# Notebook: a 75-residue minibinder against an Activator of Hsp90 ATPase homologue 1/2-like protein

The target is the Activator of Hsp90 ATPase homologue 1/2-like C-terminal domain-containing protein.

Target sequence: MSDYGVVTSPASLCFTRILPASVERVWAFLTESDKRGLWLASGDMELREGGGVTLRFVHADLSSVAEPTPEPYKPYENGVTTHGVITRCEPPRLLAFTWGGSQGQPSEVTFELSPQGDGTRLVLTHRKLASRADMIDVAGGWHTHLGVLSARLAGREPGPFWSALLRWETDYQARIPAQ

Starting design: MTKEEFLKFLEEHEGEFLEVFEKYDPLAKEYYLVLKEISESPEEFYKLFVAFLEFQFRKGSEEFIEAVKDILKKA

Predicted starting complex, target first:
């Protein structure tokens, strides 16, 4: 019902979104480099357990308007590439891969798709988060990126990316209590 | 510092915050101005602006953080 991510444990978050596209089309937007680049990051995926994931983020390309890059993101202004490993892949319903593995233990993101009406129910679970700070960071990011995904699938302009990200990161900082 | 004390402090030092935001992060300046306009209460504004500052203290550059802290030290 709410678009907000829910803290499901000290180390996990869950987002639920209803998307205006078939399961097969949403799956393509998760797994195909060009389509995934329209809302998250381009890059190749080897769609099998143990397969490599490359994610190339160019955040400014996700925005329908030009905006100055926020101070925390200035080092990545021209793009950033990350790598992960597929942990589960059951087309067209389930995709899971590691996140942030270059520094310590990686977290894991899982996408689960099911039909709902004429559209798709997407459940994103991000688990094994190392800290409240990491949880806040990925919560703001996922909220923003999922909004871009929904706009793309609906044929709408996604709006100003950096402004949306700043808003959602701030909202989650306020919503997730300090320890 | 209480909410009321912080809001009064912010009113008195707003120009200084805006100058720092403009220098280091113009989007943060825009966010602040929009937040002032659309917040439905001083409590909502306070909650969100404090959260914004907390987020920036985790993620911002050392120069940005120090400039903001220099203003806050005047409290």
């Amino acid at each position: 019902m709410s678009d907000y991510g829910v803290v499901t444990s000290p180390a996990s978050l869950c987002f639920t979104r209803i998307l205006p596209a078939s399961v097969e089309r949403v799956w393509a937007f998760l797994t195909e480099s060009d389509k995934r680049g329209l809302w998250l990051a381009s890059g190749d995926m080897e769609l099998r357990e143990g397969g490599g994931v490359t994610l190339r983020f160019v955040h400014a390309d996700l925005s329908s308007v030009a905006e100055p890059t926020p101070e925390p993101y200035k080092p990545y202004e021209n793009g950033v590439t990350t790598h992960g490993v597929i942990t589960r892949c059951e087309p067209p319903r389930l995709l899971a891969f590691t996140w942030g593995g270059s520094q310590g233990q990686p977290s894991e993101v899982t996408f689960e798709l099911s039909p709902q009406g004429d559209g798709t129910r997407l459940v994103l679970t991000h688990r094994k988060l190392a800290s409240r700070a990491d949880m806040i960071d990925v919560a703001g990011g996922w909220h923003t990126h999922l909004g871009v995904l929904s706009a793309r699938l609906a044929g709408r302009e996604p709006g100003p990316f950096w402004s949306a990200l700043l808003r959602w990161e701030t909202d989650y900082q306020a919503r997730i209590p300090a320890q | 510092m209480t909410k009321e004390e912080f809001l009064k402090f912010l009113e008195e030092h707003e120009g200084e915050f805006l100058e720092v935001f403009e220098k280091y992060d113009p989007l943060a300046k825009e966010y602040y101005l929009v937040l002032k306009e659309i917040s439905e209460s001083p409590e909502e504004f306070y909650k969100l602006f404090v959260a914004f500052l907390e987020f920036q203290f985790r993620k911002g550059s050392e120069e940005f953080i120090e400039a903001v802290k220099d203003i806050l030290k005047k409290a």

Everything below, structures and outcomes alike, was computed by a model that scores interfaces; nothing was measured.

## Helix 3, around Gln173

The first variant carried Val50Thr. Val50 sat on the binder's helix 3 and had no steady contact with the target. Predicted binding was sharply reduced, and the starting design remained the running best. The model no longer settled on a firm placement, so there were no new contacts to read. The old contacts don't explain the loss; threonine's added polarity may have disturbed the binder itself.

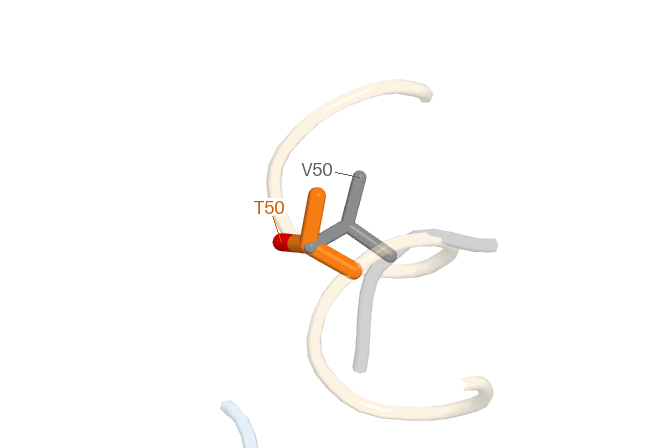
Val50Thr in close-up, with the old side chain in gray and the new one in orange; no target residue, which would be blue, is close enough to be drawn. Dashes in these pictures mark polar contacts in a single prediction; the description keeps to bonds found in a majority of the models.

Glu54Val came next, also on helix 3, where Glu54 rested against the target's Gln173. The predicted effect was strongly negative, and the substitution was dropped. No trustworthy pose came back. Valine cannot offer the polar, charged group that glutamate held beside the polar Gln173, which is a likely reason for the loss.

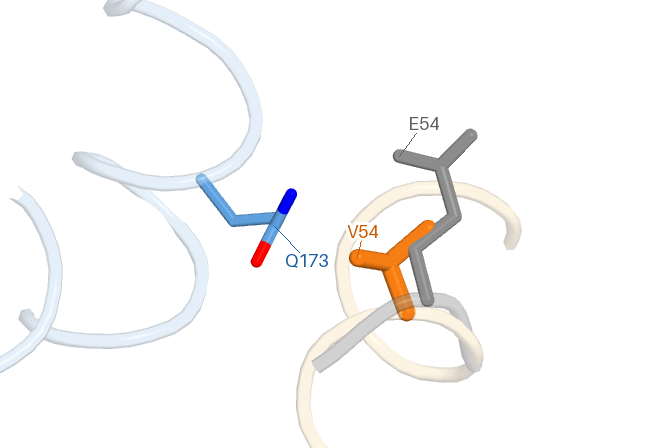
Glu54Val laid onto the earlier design's pose, with the target's Gln173.

## Helix 2 and the Glu169 side of helix 3

Ile38Gly changed a helix 2 residue that made no steady contact with the target. Predicted binding was improved, and Gly38 was carried forward. The glycine made no steady contact either. Elsewhere, the binder's Leu27 gained contact with the target's Pro68, and Ser61 exchanged its packing against Glu71 for a hydrogen bond from its backbone to that residue. How position 38 would cause these shifts is not evident from the contacts.

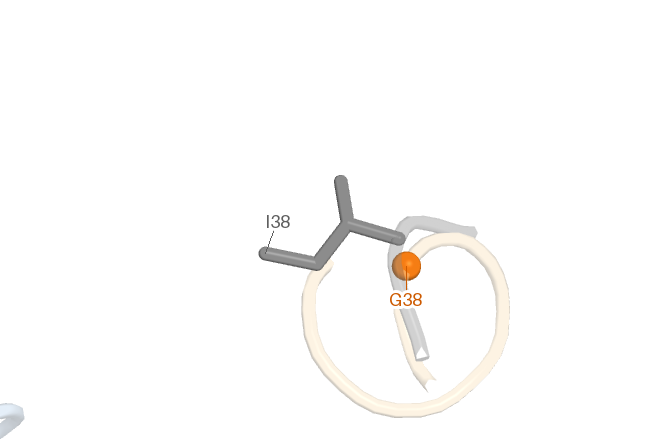
Ile38Gly in close-up, with no target residue near enough to be drawn.

Phe55Leu was then tried on helix 3. Phe55 had lain against the target's Ile136, Glu169 and Gln173. Predicted binding was greatly improved, and Leu55 joined the running best. Leucine itself kept only the contact with Glu169, and the binder's Arg58 lost its hydrogen bond to Gln173. In return, the binder's Glu54 gained a hydrogen bond to Gln173, while Lys59 gained both packing and a hydrogen bond at Tyr73. The smaller leucine probably left these neighbors more room.

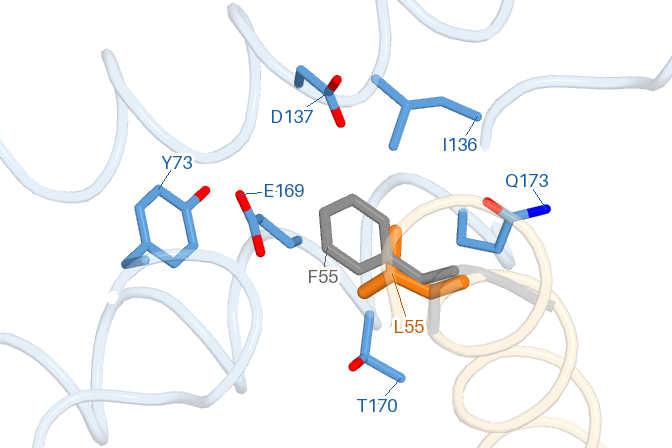
Phe55Leu in close-up, with the target's Tyr73, Ile136, Asp137, Glu169, Thr170 and Gln173.

The following variant combined Ala28Ile/Leu48Val/Arg58Met. Ala28, on helix 2, lay near the target's Leu166; Leu48, on helix 3, lay near Thr170, Asp171 and Ala174. Arg58, also on helix 3, packed against Ala133 and formed a salt bridge with Asp137. Together the three substitutions sharply reduced predicted binding, and none was kept. The model gave no dependable placement. Methionine has no charge with which to pair with Asp137, a plausible contributor, but the three effects cannot be separated.

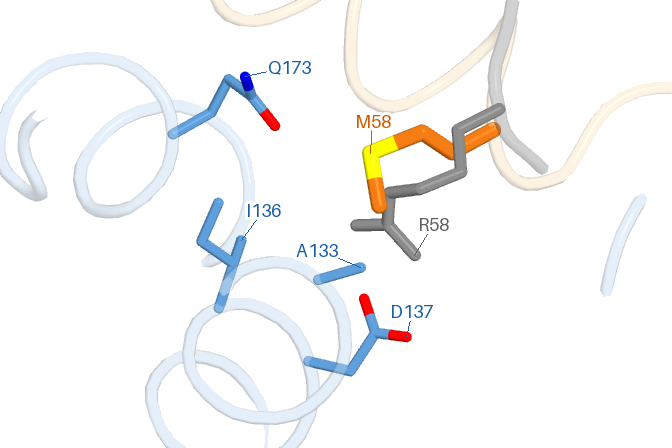
Arg58Met laid onto the earlier design's pose, with the target's Ala133, Ile136, Asp137 and Gln173.

## Helix 4 and the edge at Glu71

Phe64Lys altered a helix 4 residue that had no steady target contact in the running best. Predicted binding was essentially unchanged, and Phe64 was retained. Lys64 did form a salt bridge with the target's Glu71, and Leu55 gained contacts with Thr170 and Gln173. However, the binder's Asp25 now sat close to Glu71, acid beside acid, and that repulsion may have offset the gains.

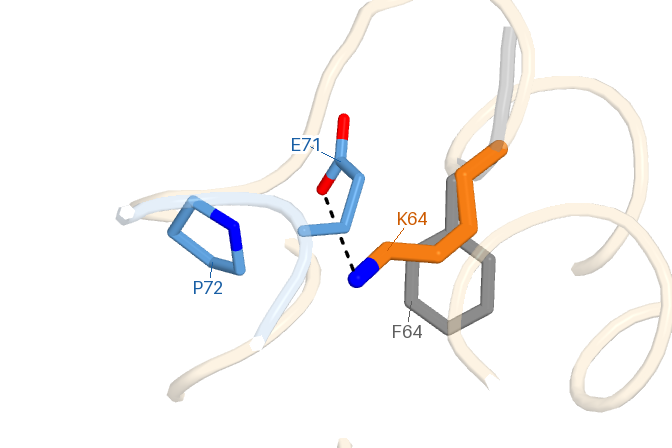
Phe64Lys in close-up, with the target's Glu71 and Pro72.

Phe52Asn was a substitution in the middle of helix 3, where Phe52 packed against the target's Leu166. Predicted binding fell steeply, so Phe52 stayed. Asn52 came only loosely near Thr170. At the Glu71 edge, Asp25 lost its packing against Pro70 and its hydrogen bond to Glu71's backbone, and Ser61 lost its backbone hydrogen bond to Glu71. A small polar side chain is a poor partner for the greasy Leu166, which probably weakened the modelled hold.

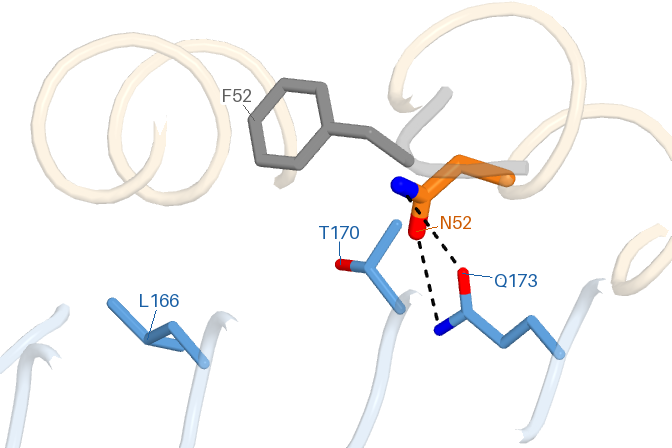
Phe52Asn in close-up, with the target's Leu166, Thr170 and Gln173.

Glu30Lys/Gly60Ser/Phe64Lys were introduced together. Glu30, on helix 2, and Phe64 had no steady target contact, while Gly60, in a loop, lay at the margin of Glu71 and Pro72. The prediction hardly moved, and the running best stood. Lys30 formed a salt bridge with the target's Glu67, Ser60 stayed at the same margin, and Lys64 only grazed Glu71. Leu55 again gained Thr170 and Gln173, and Asp25 again sat close to Glu71. That like-charge pair may have cancelled part of the benefit.

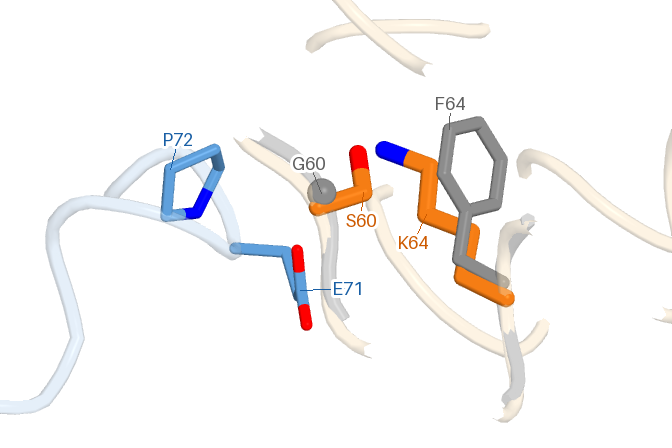
Gly60Ser and Phe64Lys in close-up, with the target's Glu71 and Pro72.

## The Asp137 and Leu166 contacts

Pro26Ile/Ala51Leu/Lys59Arg spanned two helices. Pro26, on helix 2, lay near the target's Pro68, and Ala51, on helix 3, rested on Gln173 and Ala174. Lys59, also on helix 3, packed against Pro72 and Tyr73, hydrogen-bonded to Tyr73, and formed salt bridges with Asp137 and Glu169. The combined predicted effect was strongly negative, and all three were discarded. No reliable pose emerged. Arginine keeps lysine's positive charge, so loss of charge is not the explanation; leucine's extra bulk at 51 may have contributed, though the variant does not isolate it.

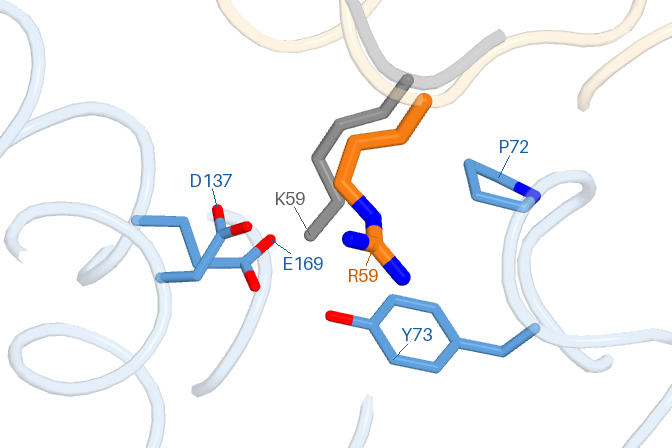
Lys59Arg laid onto the earlier design's pose, with the target's Pro72, Tyr73, Asp137 and Glu169.

Another triple followed: Tyr31Trp/Arg58Lys/Lys59Ile. On helix 2, Tyr31 packed against the target's Leu166, Arg167 and Thr170. Arg58 held Ala133 and Asp137, and Lys59 held the same four residues as before. Predicted binding was again much reduced, leaving the running best as it was. The model found no convincing arrangement. Isoleucine cannot form Lys59's salt bridges, which may be part of the cause, but the larger tryptophan and the altered Arg58 arrived at the same time.

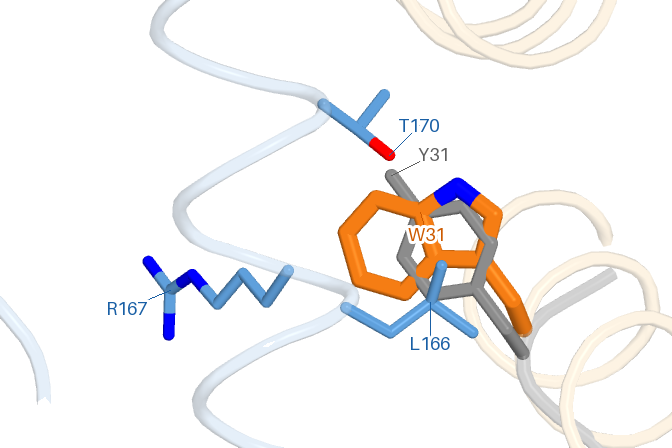
Tyr31Trp laid onto the earlier design's pose, with the target's Leu166, Arg167 and Thr170.

## Ala51 and the loop at Ser61

Ala51Thr tested position 51 alone, where alanine sat against the target's Gln173 and Ala174. Predicted binding dropped heavily, and Ala51 was kept. The new contacts could not be read with any confidence. Threonine is larger and more polar than alanine, and either property could be unwelcome here.

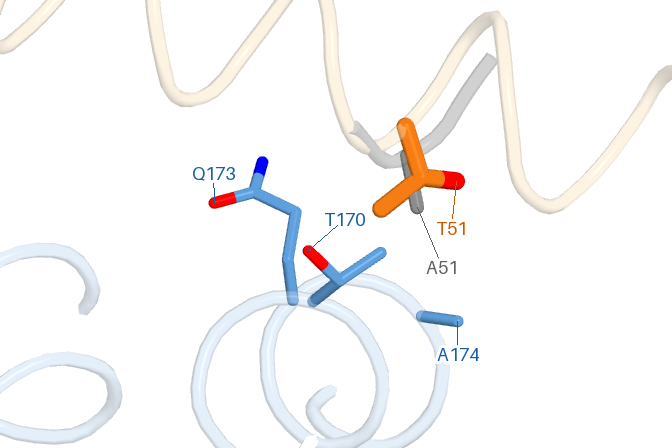
Ala51Thr in close-up, with the target's Thr170, Gln173 and Ala174.

Ser61Asp changed the loop residue that hydrogen-bonded to the target's Glu71 through both its backbone and its side chain. The computed result was far worse, and Ser61 remained. No stable placement was returned. Aspartate brings a negative charge toward the negatively charged Glu71, so repulsion is the likely reason.

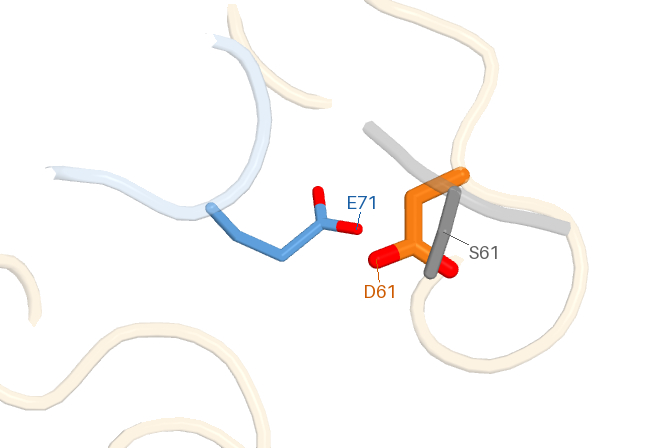
Ser61Asp laid onto the earlier design's pose, with the target's Glu71.

Glu40Lys/Gly60Ser/Val68Leu were combined next. Glu40, in a loop, and Val68, on helix 4, had no steady target contact; Gly60 lay at the margin of Glu71 and Pro72. Predicted binding was improved, and all three substitutions were carried forward. None of the new side chains gained a steady contact, but the unchanged Phe64 now packed against Glu71. The contacts do not show which substitution mattered.

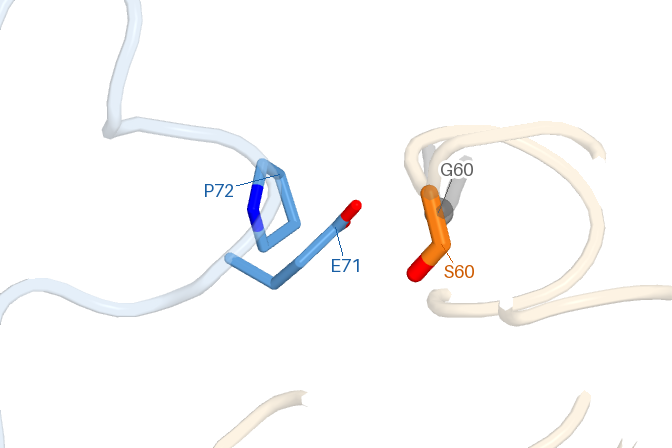
Gly60Ser in close-up, with the target's Glu71 and Pro72.

## Helix 3, beside Thr170 and Ala174

Leu48His replaced a helix 3 leucine that packed against the target's Thr170. Predicted binding was severely reduced, and Leu48 stayed. The model offered no secure pose. Histidine is more polar than leucine and probably a weaker fit for this packing role.

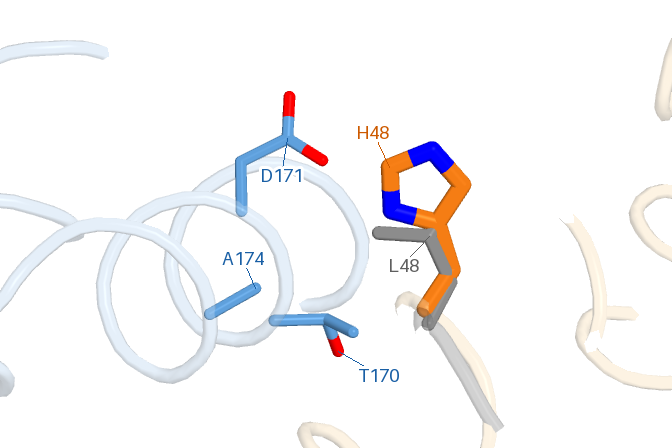
Leu48His laid onto the earlier design's pose, with the target's Thr170, Asp171 and Ala174.

Ala51Val returned to position 51, still in contact with Gln173 and Ala174. The predicted effect was strongly negative, and alanine was retained. Val51 kept both contacts and added Thr170, while Arg58 gained contact with Ile136 and hydrogen bonds to Gln173 and Ala133's backbone. Against that, Leu27 lost Glu67, Lys47 lost Ala174, and Glu54 lost its hydrogen bond to Gln173. The extra bulk probably displaced neighboring contacts.

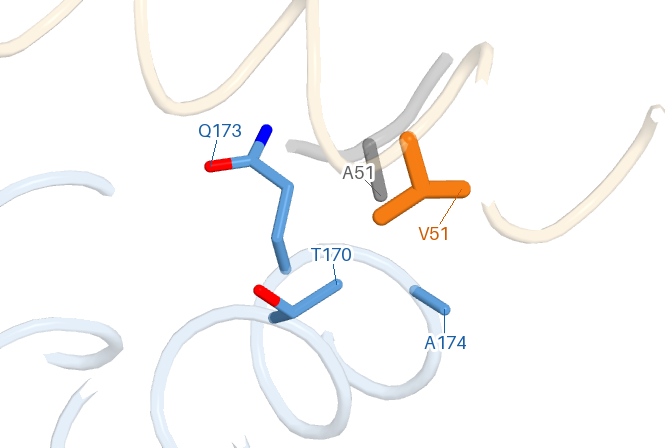
Ala51Val in close-up, with the target's Thr170, Gln173 and Ala174.

Glu54Tyr returned to Glu54, which now both packed against and hydrogen-bonded to the target's Gln173. Predicted binding was much reduced, and the running best kept its glutamate. No settled pose was available. Tyrosine is bulkier and lacks glutamate's charge, so it likely could not take over the same role.

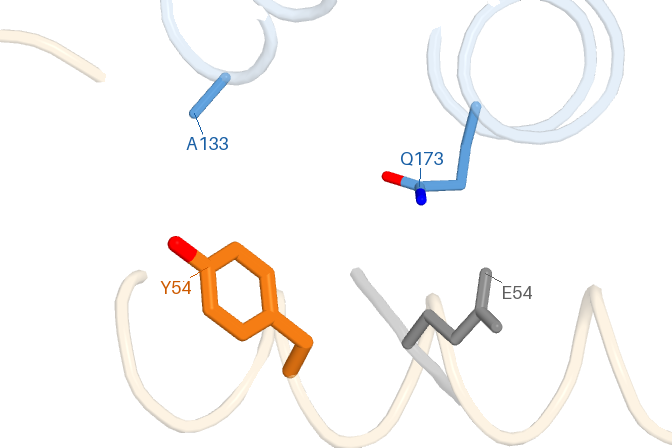
Glu54Tyr laid onto the earlier design's pose, with the target's Ala133 and Gln173.

The overall best was therefore the variant carrying Ile38Gly, Phe55Leu, Glu40Lys, Gly60Ser and Val68Leu, with predicted binding far better than the starting design's.

Final design: MTKEEFLKFLEEHEGEFLEVFEKYDPLAKEYYLVLKEGSKSPEEFYKLFVAFLELQFRKSSEEFIEALKDILKKA

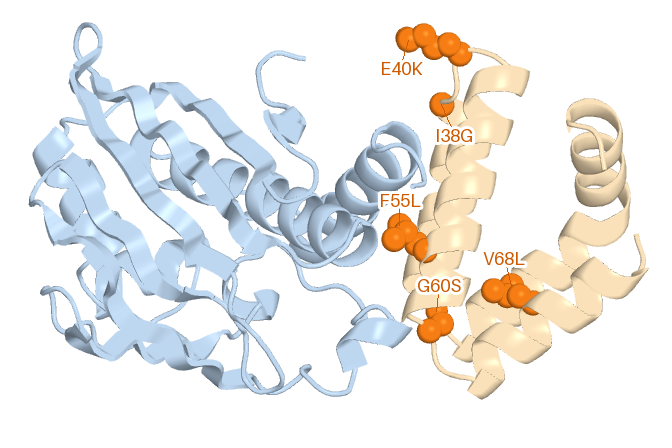
The whole final complex, with the target in pale blue, the binder in pale orange, and the side chains that differ from the start as orange spheres.

## What this target wants from a binder

The predictions favor a helix 3 that mixes greasy, small and charged side chains. Phe52 should stay large and nonpolar against Leu166, and Leu48 greasy beside Thr170. Position 55 favors leucine over phenylalanine. Position 51 calls for alanine: threonine and valine each failed there in the model when tried alone. Glu54 suits Gln173, and neither valine nor tyrosine replaced it.

Positive charges at Arg58 and Lys59 face the acidic Asp137, with Lys59 also reaching Glu169. Keeping them is sensible, but their replacements were only tested in combination, as was that of Tyr31, which packs against Leu166, Arg167 and Thr170.

Near Glu71, a small polar residue such as Ser61 is favored, and an added acid there is best avoided. A lysine at position 64 brought no predicted gain, despite its opposite charge. Finally, positions away from the target still matter: Ile38Gly helped and Val50Thr hurt, for reasons the contacts do not reveal.